The starting design is a 118-residue nanobody set against a type II toxin-antitoxin system RelE/ParE family toxin from Polyangium. All structures and all shifts in binding described here are computed predictions, and none has been checked by experiment.

Target sequence: MRVELLSEARSELQAAAHWYDEQQPGLGDEFVGAVSRVIESVRKTPAAFPVWPGTEGGPTLIRRALVDRFPYAVAFEVHAECVLVLGIPHTRRHPLYWFKRAF

Starting nanobody: QVQLVESGGGLVQAGGSLRLSCAASGSISSINIMGWYRQAPGKERELVAAIGIKNGGTYYADSVKGRFTISRDNAKNTVYLQMNSLKPEDTAVYYCAARREGRYPKYWGQGTQVTVSS

The two are predicted to dock like this:
Amino acid sequence: MRVELLSEARSELQAAAHWYDEQQPGLGDEFVGAVSRVIESVRKTPAAFPVWPGTEGGPTLIRRALVDRFPYAVAFEVHAECVLVLGIPHTRRHPLYWFKRAF
Amino acid sequence: QVQLVESGGGLVQAGGSLRLSCAASGSISSINIMGWYRQAPGKERELVAAIGIKNGGTYYADSVKGRFTISRDNAKNTVYLQMNSLKPEDTAVYYCAARREGRYPKYWGQGTQVTVSS
């Protein structure tokens, strides 16, 4: 199953990776690696991940996958032919700011 | 391939009600979400309400919760926005929008003016 990222999700990934490199050289690559492993798990078994809390009654199912070691999550929808990543939010930011990207 | 036609806009006094309709036609079998945006002069277009075509789930912007209700009639391929307790700040052009499953561009209607006078 194909995985596609919204441009906003790509921007979030890049910004976070840059910020981690500013904290410690090479940490940005570790962050990107952790996100990539989570996305691969999502690609293989997308329905195994829970619905994002607070979105259960909405117009589409949005699921959450936590990124190992880092306080980030992957927000995604499962479509017939692809997984669409809506965002890669920091878990401490205002929840669901990326929800409007679903529509 | 998808046409969206809005109707039901107009002029109404504050506290009044309007019902907007959006009829969808064309290649609509894969449309999975329909909803309403609005744009006031000088402001960005904002999402007002959305409904899942298959699941009936809904979303409302905080500014309209409790006053607006989105609904659908699958037999007519039409969604409705019931707008109650209207305020002057609800004045805007209201646009119907639709999305297919997957990464596809949204489809837009031409818009219908809603004007709420004080």

Numbering is sequential along each chain, with no antibody scheme applied. The nanobody gathers around the target's C-terminal Phe103, packing Ile33, Tyr37, Leu47, Ala50, Arg99 and Lys106 against it. In CDR2, Asn55 and Thr58 hydrogen-bond to the backbone of a target loop at Gly58 and Gly57, while the binder's Tyr59 rests on target Pro59 and Phe99. In CDR3, Arg99 forms a salt bridge with target Glu77, Glu101 and Gly102 meet target His79, and Arg103 lies across target Leu6 and Leu84. This is the first baseline, and every mutation below is in the binder.

The first round puts aspartate in place of Asn32 and alanine in place of Gly57, and it ranks worse. Position 32, in CDR1, only grazes the target with either residue. Ala57 packs against target Gly58, but the neighbouring Thr58 loses its backbone hydrogen bond to target Gly57, and Arg103 comes off target Leu6. A side chain at 57 may disturb the close approach of the two backbones, though the aspartate could also contribute.

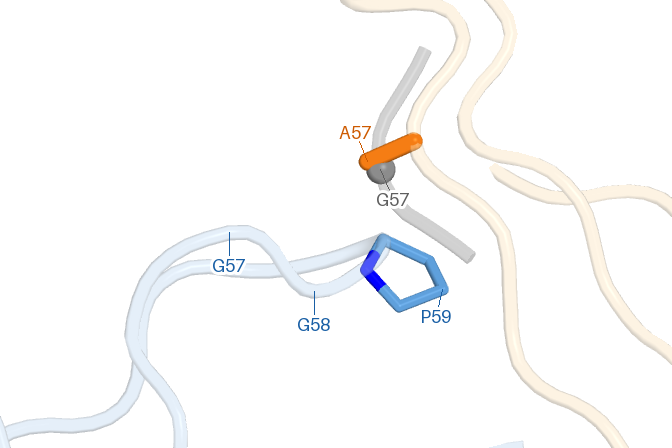
Alanine in place of binder Gly57 beside target Gly57, Gly58 and Pro59, with the old residue gray, the new one orange and the target blue. These views use one predicted model apiece and draw its polar contacts as dashes; only those that persist from model to model count as bonds in the text.

Next come leucine in place of Ile33, arginine in place of Met34 and lysine in place of Gly102. Predicted binding is weaker. Leu33 keeps target Pro59 and Phe103 but loses Thr60, and Arg34 finds no lasting partner. Lys102 gains a salt bridge with target Glu81 while giving up the backbone hydrogen bond to His79. The new charge pair apparently does not repay the combined losses.

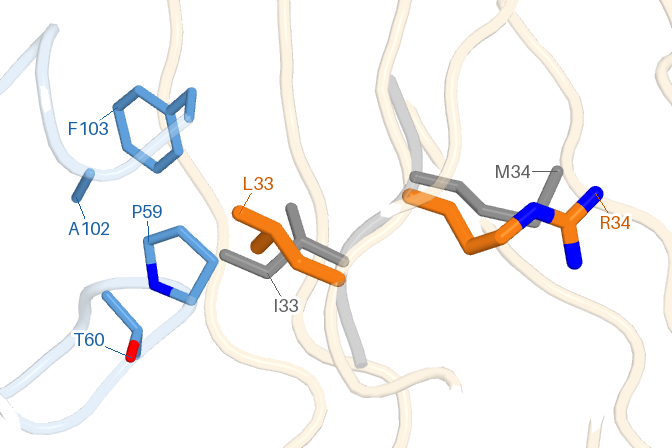
Leucine in place of Ile33 and arginine in place of Met34, with target Pro59, Thr60 and Phe103.

With arginine in place of Lys54, leucine in place of Glu101 and glutamate in place of Arg103, the design ranks worse. Position 54 has no steady contact before or after, and Leu101 packs against target His79 as the glutamate does. The visible loss is at 103, where the shorter, acidic side chain leaves target Leu6 and Leu84. The binder's Tyr104 picks up Leu6, but poorer cover of this hydrophobic patch remains a plausible cause.

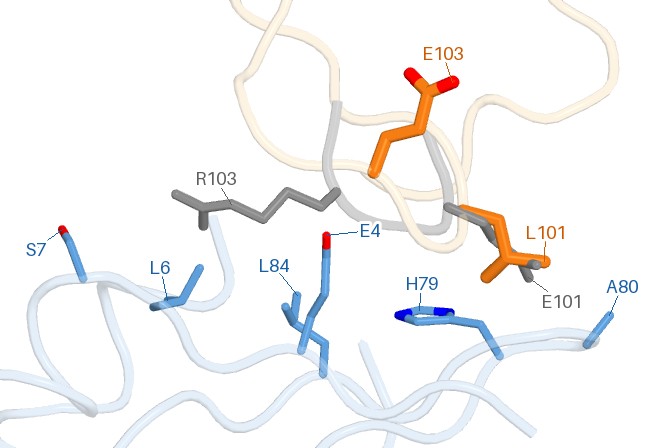
Glutamate in place of Arg103 and leucine in place of Glu101, with target Leu6, His79 and Leu84.

Alanine in place of Gly57, paired with histidine in place of Arg99, greatly reduces predicted binding. The variant cannot be placed reliably on the target, so only the old contacts can guide us. Arg99 reaches both target Glu77 and the backbone of Ala102, which a shorter, mostly neutral histidine is unlikely to manage. Since Ala57 still allows a defined complex in the first round, suspicion falls mainly on the histidine.

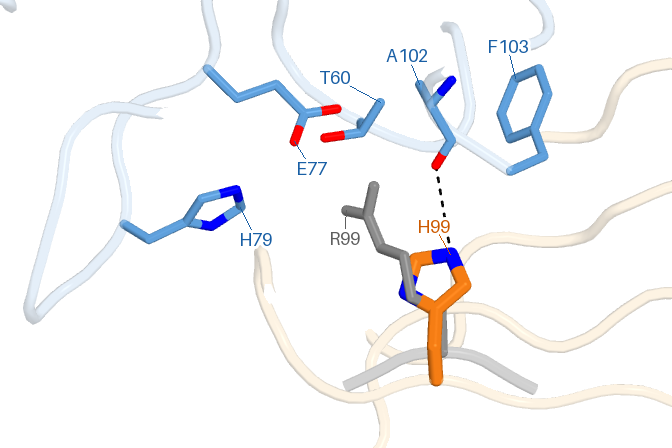
Histidine in place of Arg99, with target Glu77, Ala102 and Phe103.

The fifth round combines alanine in place of Gly57, arginine in place of Tyr59 and serine in place of Ala97, and ranks far worse. Again no dependable arrangement emerges. Arginine would bring charge to the nonpolar target Pro59 and Phe99, and serine would add a hydroxyl near target Phe103. Either could be costly, and their effects cannot be separated from the alanine's.

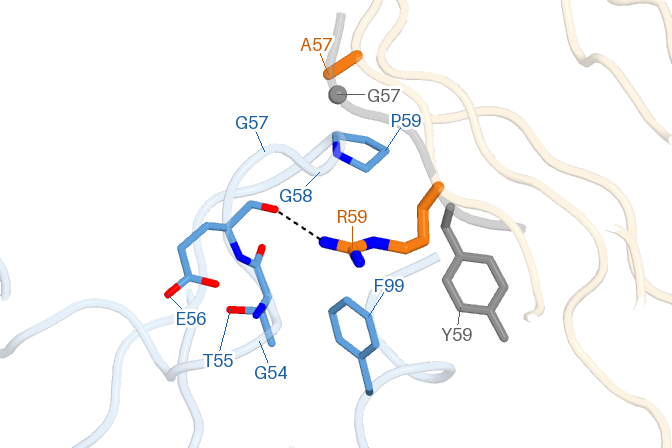
Arginine in place of Tyr59 and alanine in place of Gly57, with target Gly57, Gly58, Pro59 and Phe99.

Valine in place of Tyr59, tyrosine in place of Arg103 and phenylalanine in place of Tyr104 together improve predicted binding. Val59 keeps target Pro59 and exchanges Phe99 for Phe103. Tyr103 only brushes target Leu84, but Phe104 lies on target Glu4, Leu6, Leu84 and Leu86, where Tyr104 has no steady hold. Without its hydroxyl, the ring probably settles more easily among the leucines, although this round does not isolate that effect. All three mutations enter the baseline.

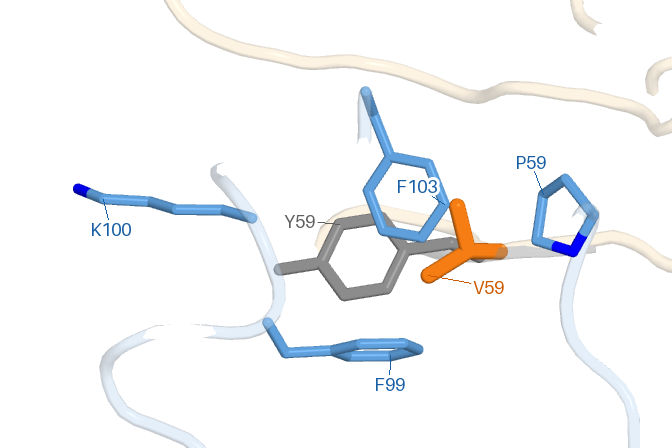
Valine in place of Tyr59, with target Pro59, Phe99 and Phe103.

In CDR1, phenylalanine in place of Ser29 and tryptophan in place of Asn32 give a design that ranks better. Position 29 makes no stable contact either way. Whereas Asn32 merely skims the target, Trp32 hydrogen-bonds to its Thr60 and packs against its His79. An indole offers both a broad face and a hydrogen-bond donor, making it the likelier contributor. Both mutations are carried forward.

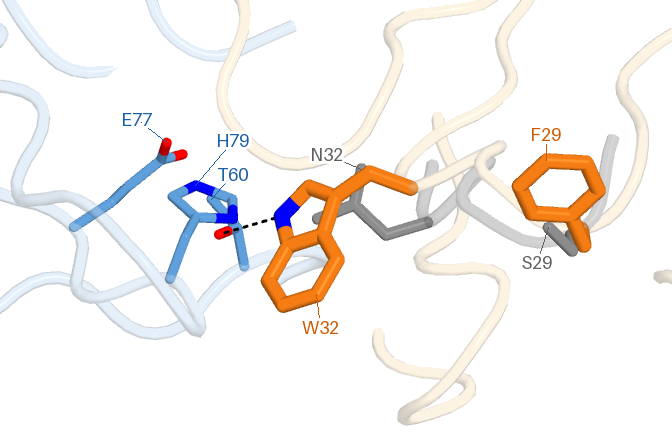
Tryptophan in place of Asn32 and phenylalanine in place of Ser29, with target Thr60, Glu77 and His79.

The eighth round puts leucine in place of both Gly57 and Arg99, and predicted binding is much weaker. There is no trustworthy complex to inspect. Leucine can supply neither the salt bridge to target Glu77 nor the side-chain hydrogen bond to Ala102, which fits the earlier histidine result, though bulk at 57 may add to the damage.

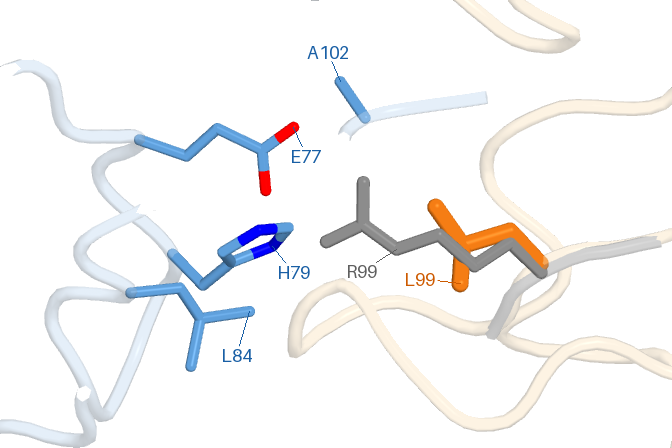
Leucine in place of Arg99, laid onto the baseline's pose beside target Glu77, His79 and Ala102.

Aspartate in place of Ile33 with alanine in place of Gly52 ranks far worse, leaving the nanobody's position uncertain. In the baseline, Ile33 sits among target Pro59, Thr60 and Phe103, a largely nonpolar setting where a carboxylate should be expensive to bury. Gly52 lies just within reach of target Pro59, so an added methyl might also crowd that loop.

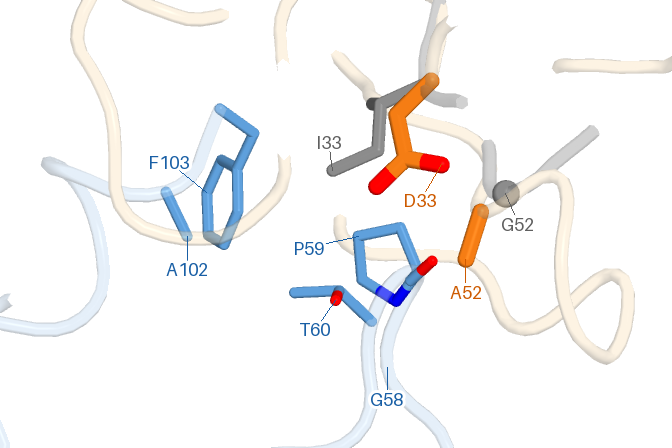
Aspartate in place of Ile33 and alanine in place of Gly52, overlaid on the baseline's pose with target Pro59, Thr60 and Phe103.

With lysine in place of Asn55 and tyrosine in place of Phe104, predicted binding is sharply reduced. No reliable binding mode remains. The mutations remove the asparagine that bonds to the backbone of target Gly58 and return a hydroxyl to the ring on the leucine patch. The starting design docks with Tyr104, so the lysine probably shares the blame.

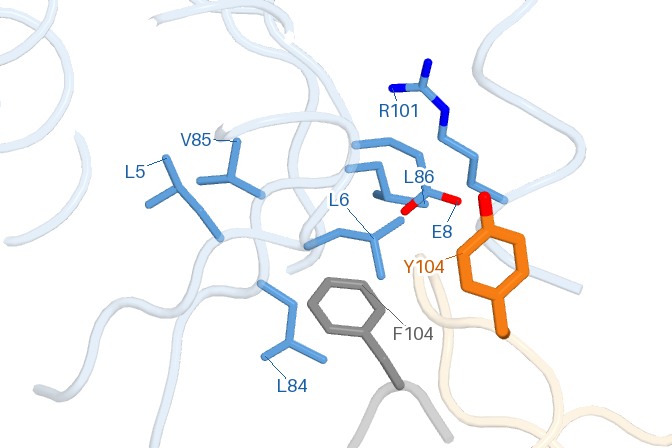
Tyrosine in place of Phe104, laid onto the baseline's pose with target Leu6, Leu84 and Leu86.

Round eleven tries tryptophan in place of Tyr103 and leucine in place of Phe104, and it ranks worse. The larger ring at 103 still only grazes target Leu84. Leu104 holds target Leu6 and Leu84 but loses Glu4 and Leu86, suggesting that the patch rewards the breadth of a phenyl ring as well as its hydrophobicity.

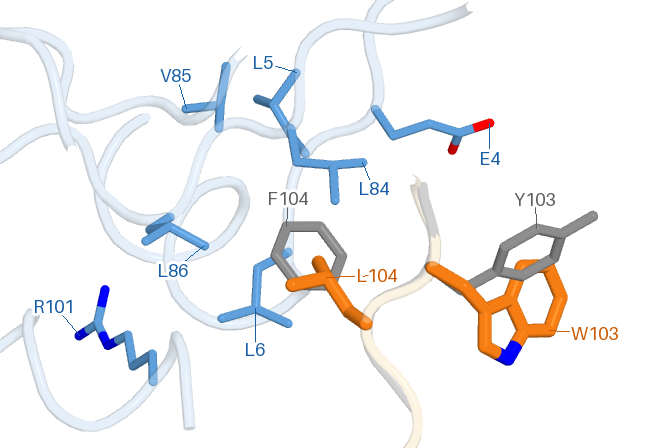
Leucine in place of Phe104 and tryptophan in place of Tyr103, with target Glu4, Leu6, Leu84 and Leu86.

Methionine in place of Val59, phenylalanine in place of Gly102 and tyrosine in place of Phe104 make predicted binding far weaker. Met59 keeps the valine's partners and adds target Phe99. Phe102 packs against target His79 and Cys82, but the glycine's backbone hydrogen bonds, which in this baseline reach target Arg2 as well as His79, are gone. Tyr104 loses its grip on the leucine patch. The losses at 102 and 104 seem to outweigh the added packing.

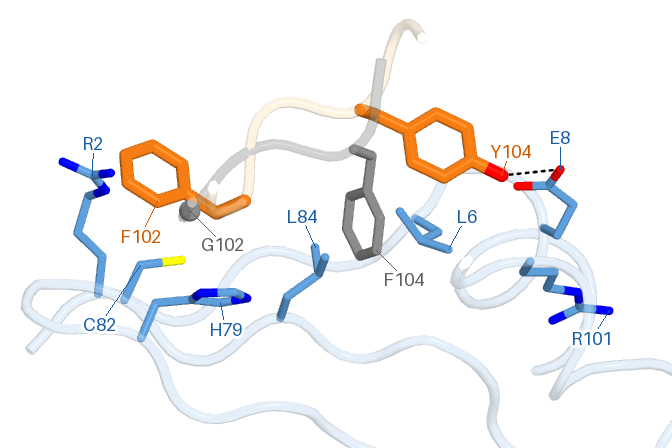
Phenylalanine in place of Gly102 and tyrosine in place of Phe104, with target Arg2, Leu6, His79, Cys82 and Leu84.

The next round puts leucine in place of Arg100 and glutamate in place of Pro105, and predicted binding is stronger. Neither CDR3 position has a steady target contact before or after, so the contacts do not explain the gain. An effect on loop shape or overall charge is possible. Both mutations join the baseline.

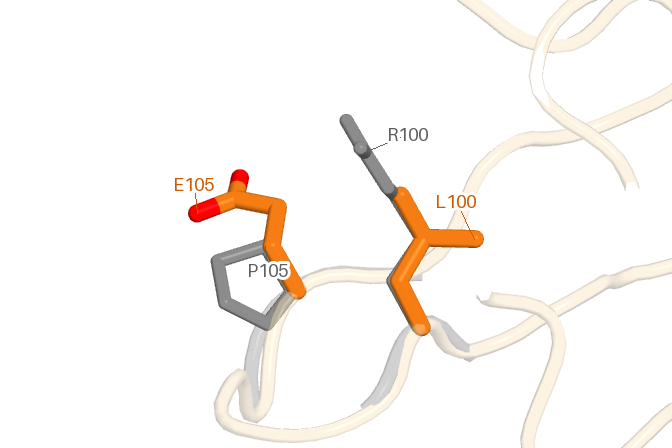
Leucine in place of Arg100 and glutamate in place of Pro105, with no target residue near enough to draw.

Methionine in place of Thr58 together with leucine in place of Phe104 ranks worse. Met58 retains the hydrogen bond to target Gly57, which runs between backbones and needs no particular side chain. Leu104 touches target Leu6, Leu84 and Leu86 but misses Glu4. The smaller side chain at 104 is again the likelier cause.

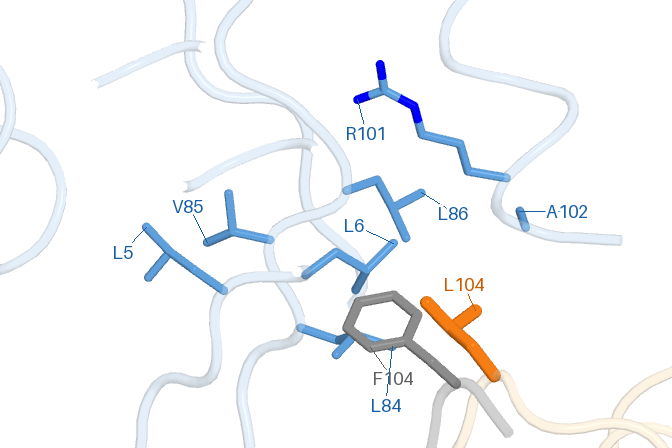
Leucine in place of Phe104, with target Leu6, Leu84 and Leu86.

When leucine stands in place of both Glu101 and Phe104, predicted binding is greatly reduced. Leu104 has the same partners as in the previous round, and Leu101 still rests on target His79. However, Gly102 loses its backbone hydrogen bond to that histidine, and renewed contact between Lys106 and target Phe103 does not compensate. That bond survives Leu101 in the third round, so the combination may be shifting CDR3.

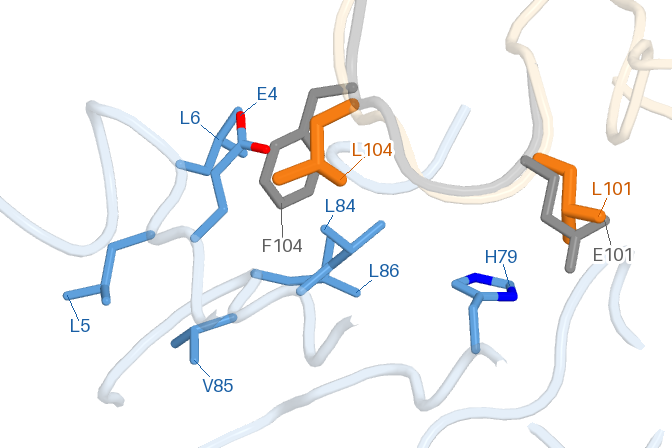
Leucine in place of both Phe104 and Glu101, with target Leu6, His79, Leu84 and Leu86.

Phenylalanine in place of Gly57 and isoleucine in place of Lys106 give a variant that ranks far worse and has no well-defined placement. Both original residues touch the target only lightly in the baseline, so lost contacts explain little. A rigid ring may fit poorly against the target's Gly57 to Pro59 loop, or the branched isoleucine may alter the base of CDR3.

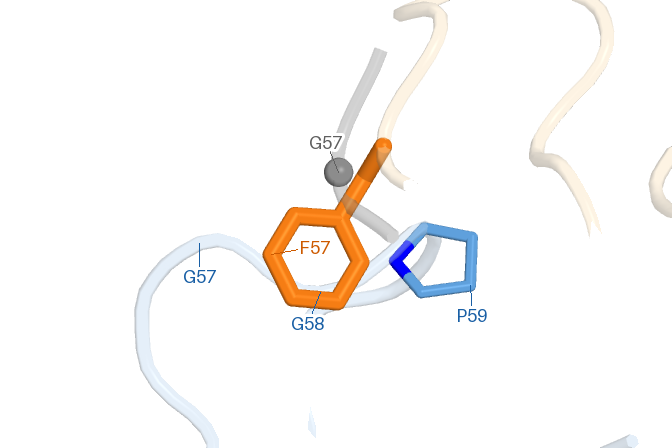
Phenylalanine in place of binder Gly57, with target Gly57, Gly58 and Pro59.

With tyrosine in place of Trp32 and glutamine in place of Gly57, predicted binding is essentially unchanged. Tyr32 reproduces the hydrogen bond to target Thr60 and the packing against Thr60 and His79. Gln57 leans on target Gly57 and Gly58 while the binder's Thr58 loses its backbone bond, perhaps an even trade. Position 57 can therefore accept a side chain in this setting, but the baseline stays as it is.

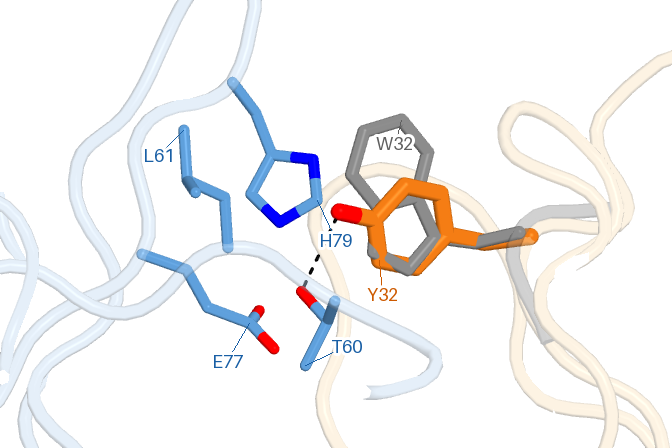
Tyrosine in place of Trp32, with target Thr60, Glu77 and His79.

Serine in place of Thr58, proline in place of Glu101 and arginine in place of Gly102 rank far worse as a set. Ser58 keeps the backbone bond, and Pro101 stays on target His79. Arg102 loses the glycine's hydrogen bonds and brings a positive charge close to target Arg2. Ile33 also comes off target Phe103, and Phe104 off target Leu86, so repulsion and a stiffer loop may be unsettling the wider interface.

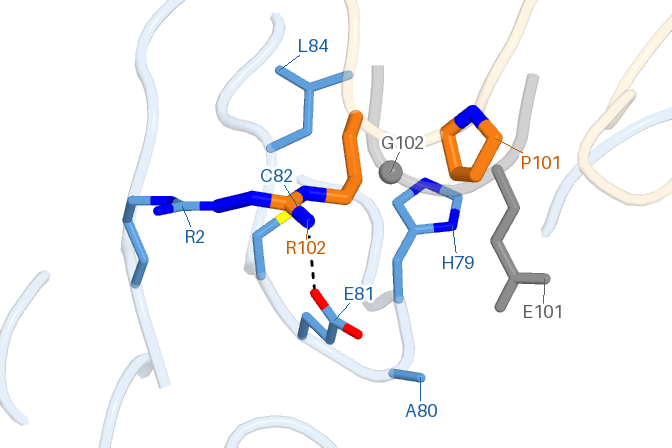
Arginine in place of Gly102 and proline in place of Glu101, with target Arg2, His79 and Glu81.

The best design overall is the baseline from round thirteen, which ranks far better than the start and has a confidently predicted interface. It carries Phe29, Trp32, Val59, Leu100, Tyr103, Phe104 and Glu105.

Its sequence: QVQLVESGGGLVQAGGSLRLSCAASGSIFSIWIMGWYRQAPGKERELVAAIGIKNGGTVYADSVKGRFTISRDNAKNTVYLQMNSLKPEDTAVYYCAARLEGYFEKYWGQGTQVTVSS

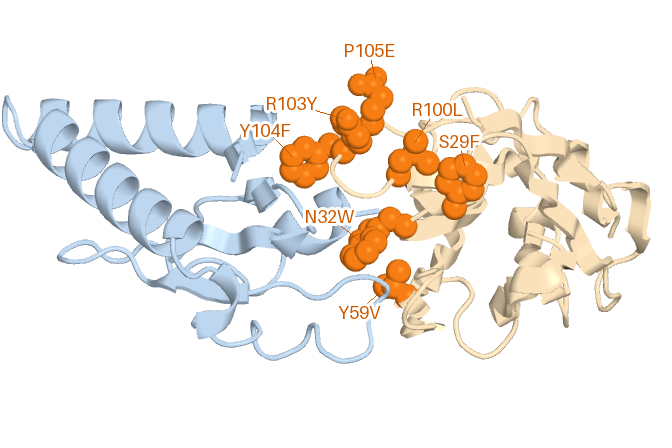
The whole final complex, with the target pale blue, the binder pale orange and side chains that differ from the start as orange spheres.

For this target, the predictions favor a binder that covers two nonpolar areas. One is target Pro59 and Phe103, met by the binder's Ile33, Leu47, Ala50 and Val59, with Tyr37 bonding to the backbone of Phe103. The other is target Leu6, Leu84 and Leu86, where designs with phenylalanine at binder position 104 consistently outrank their leucine or tyrosine variants. Around these, the predictions favor arginine at 99 for target Glu77, a hydrogen-bonding aromatic such as tryptophan or tyrosine at 32 for target Thr60 and His79, and glycine at 102 for backbone bonds to target Arg2 and His79. In CDR2, Asn55 and the backbone at 58 hold the target's glycine loop.

They disfavor charge at binder positions 33 and 59, large side chains at 102, and replacing Arg99. Glycine is the safest choice at 57, although glutamine is tolerated alongside Tyr32. Because every round changes several residues, these preferences are inferences, best supported where the same pattern recurs.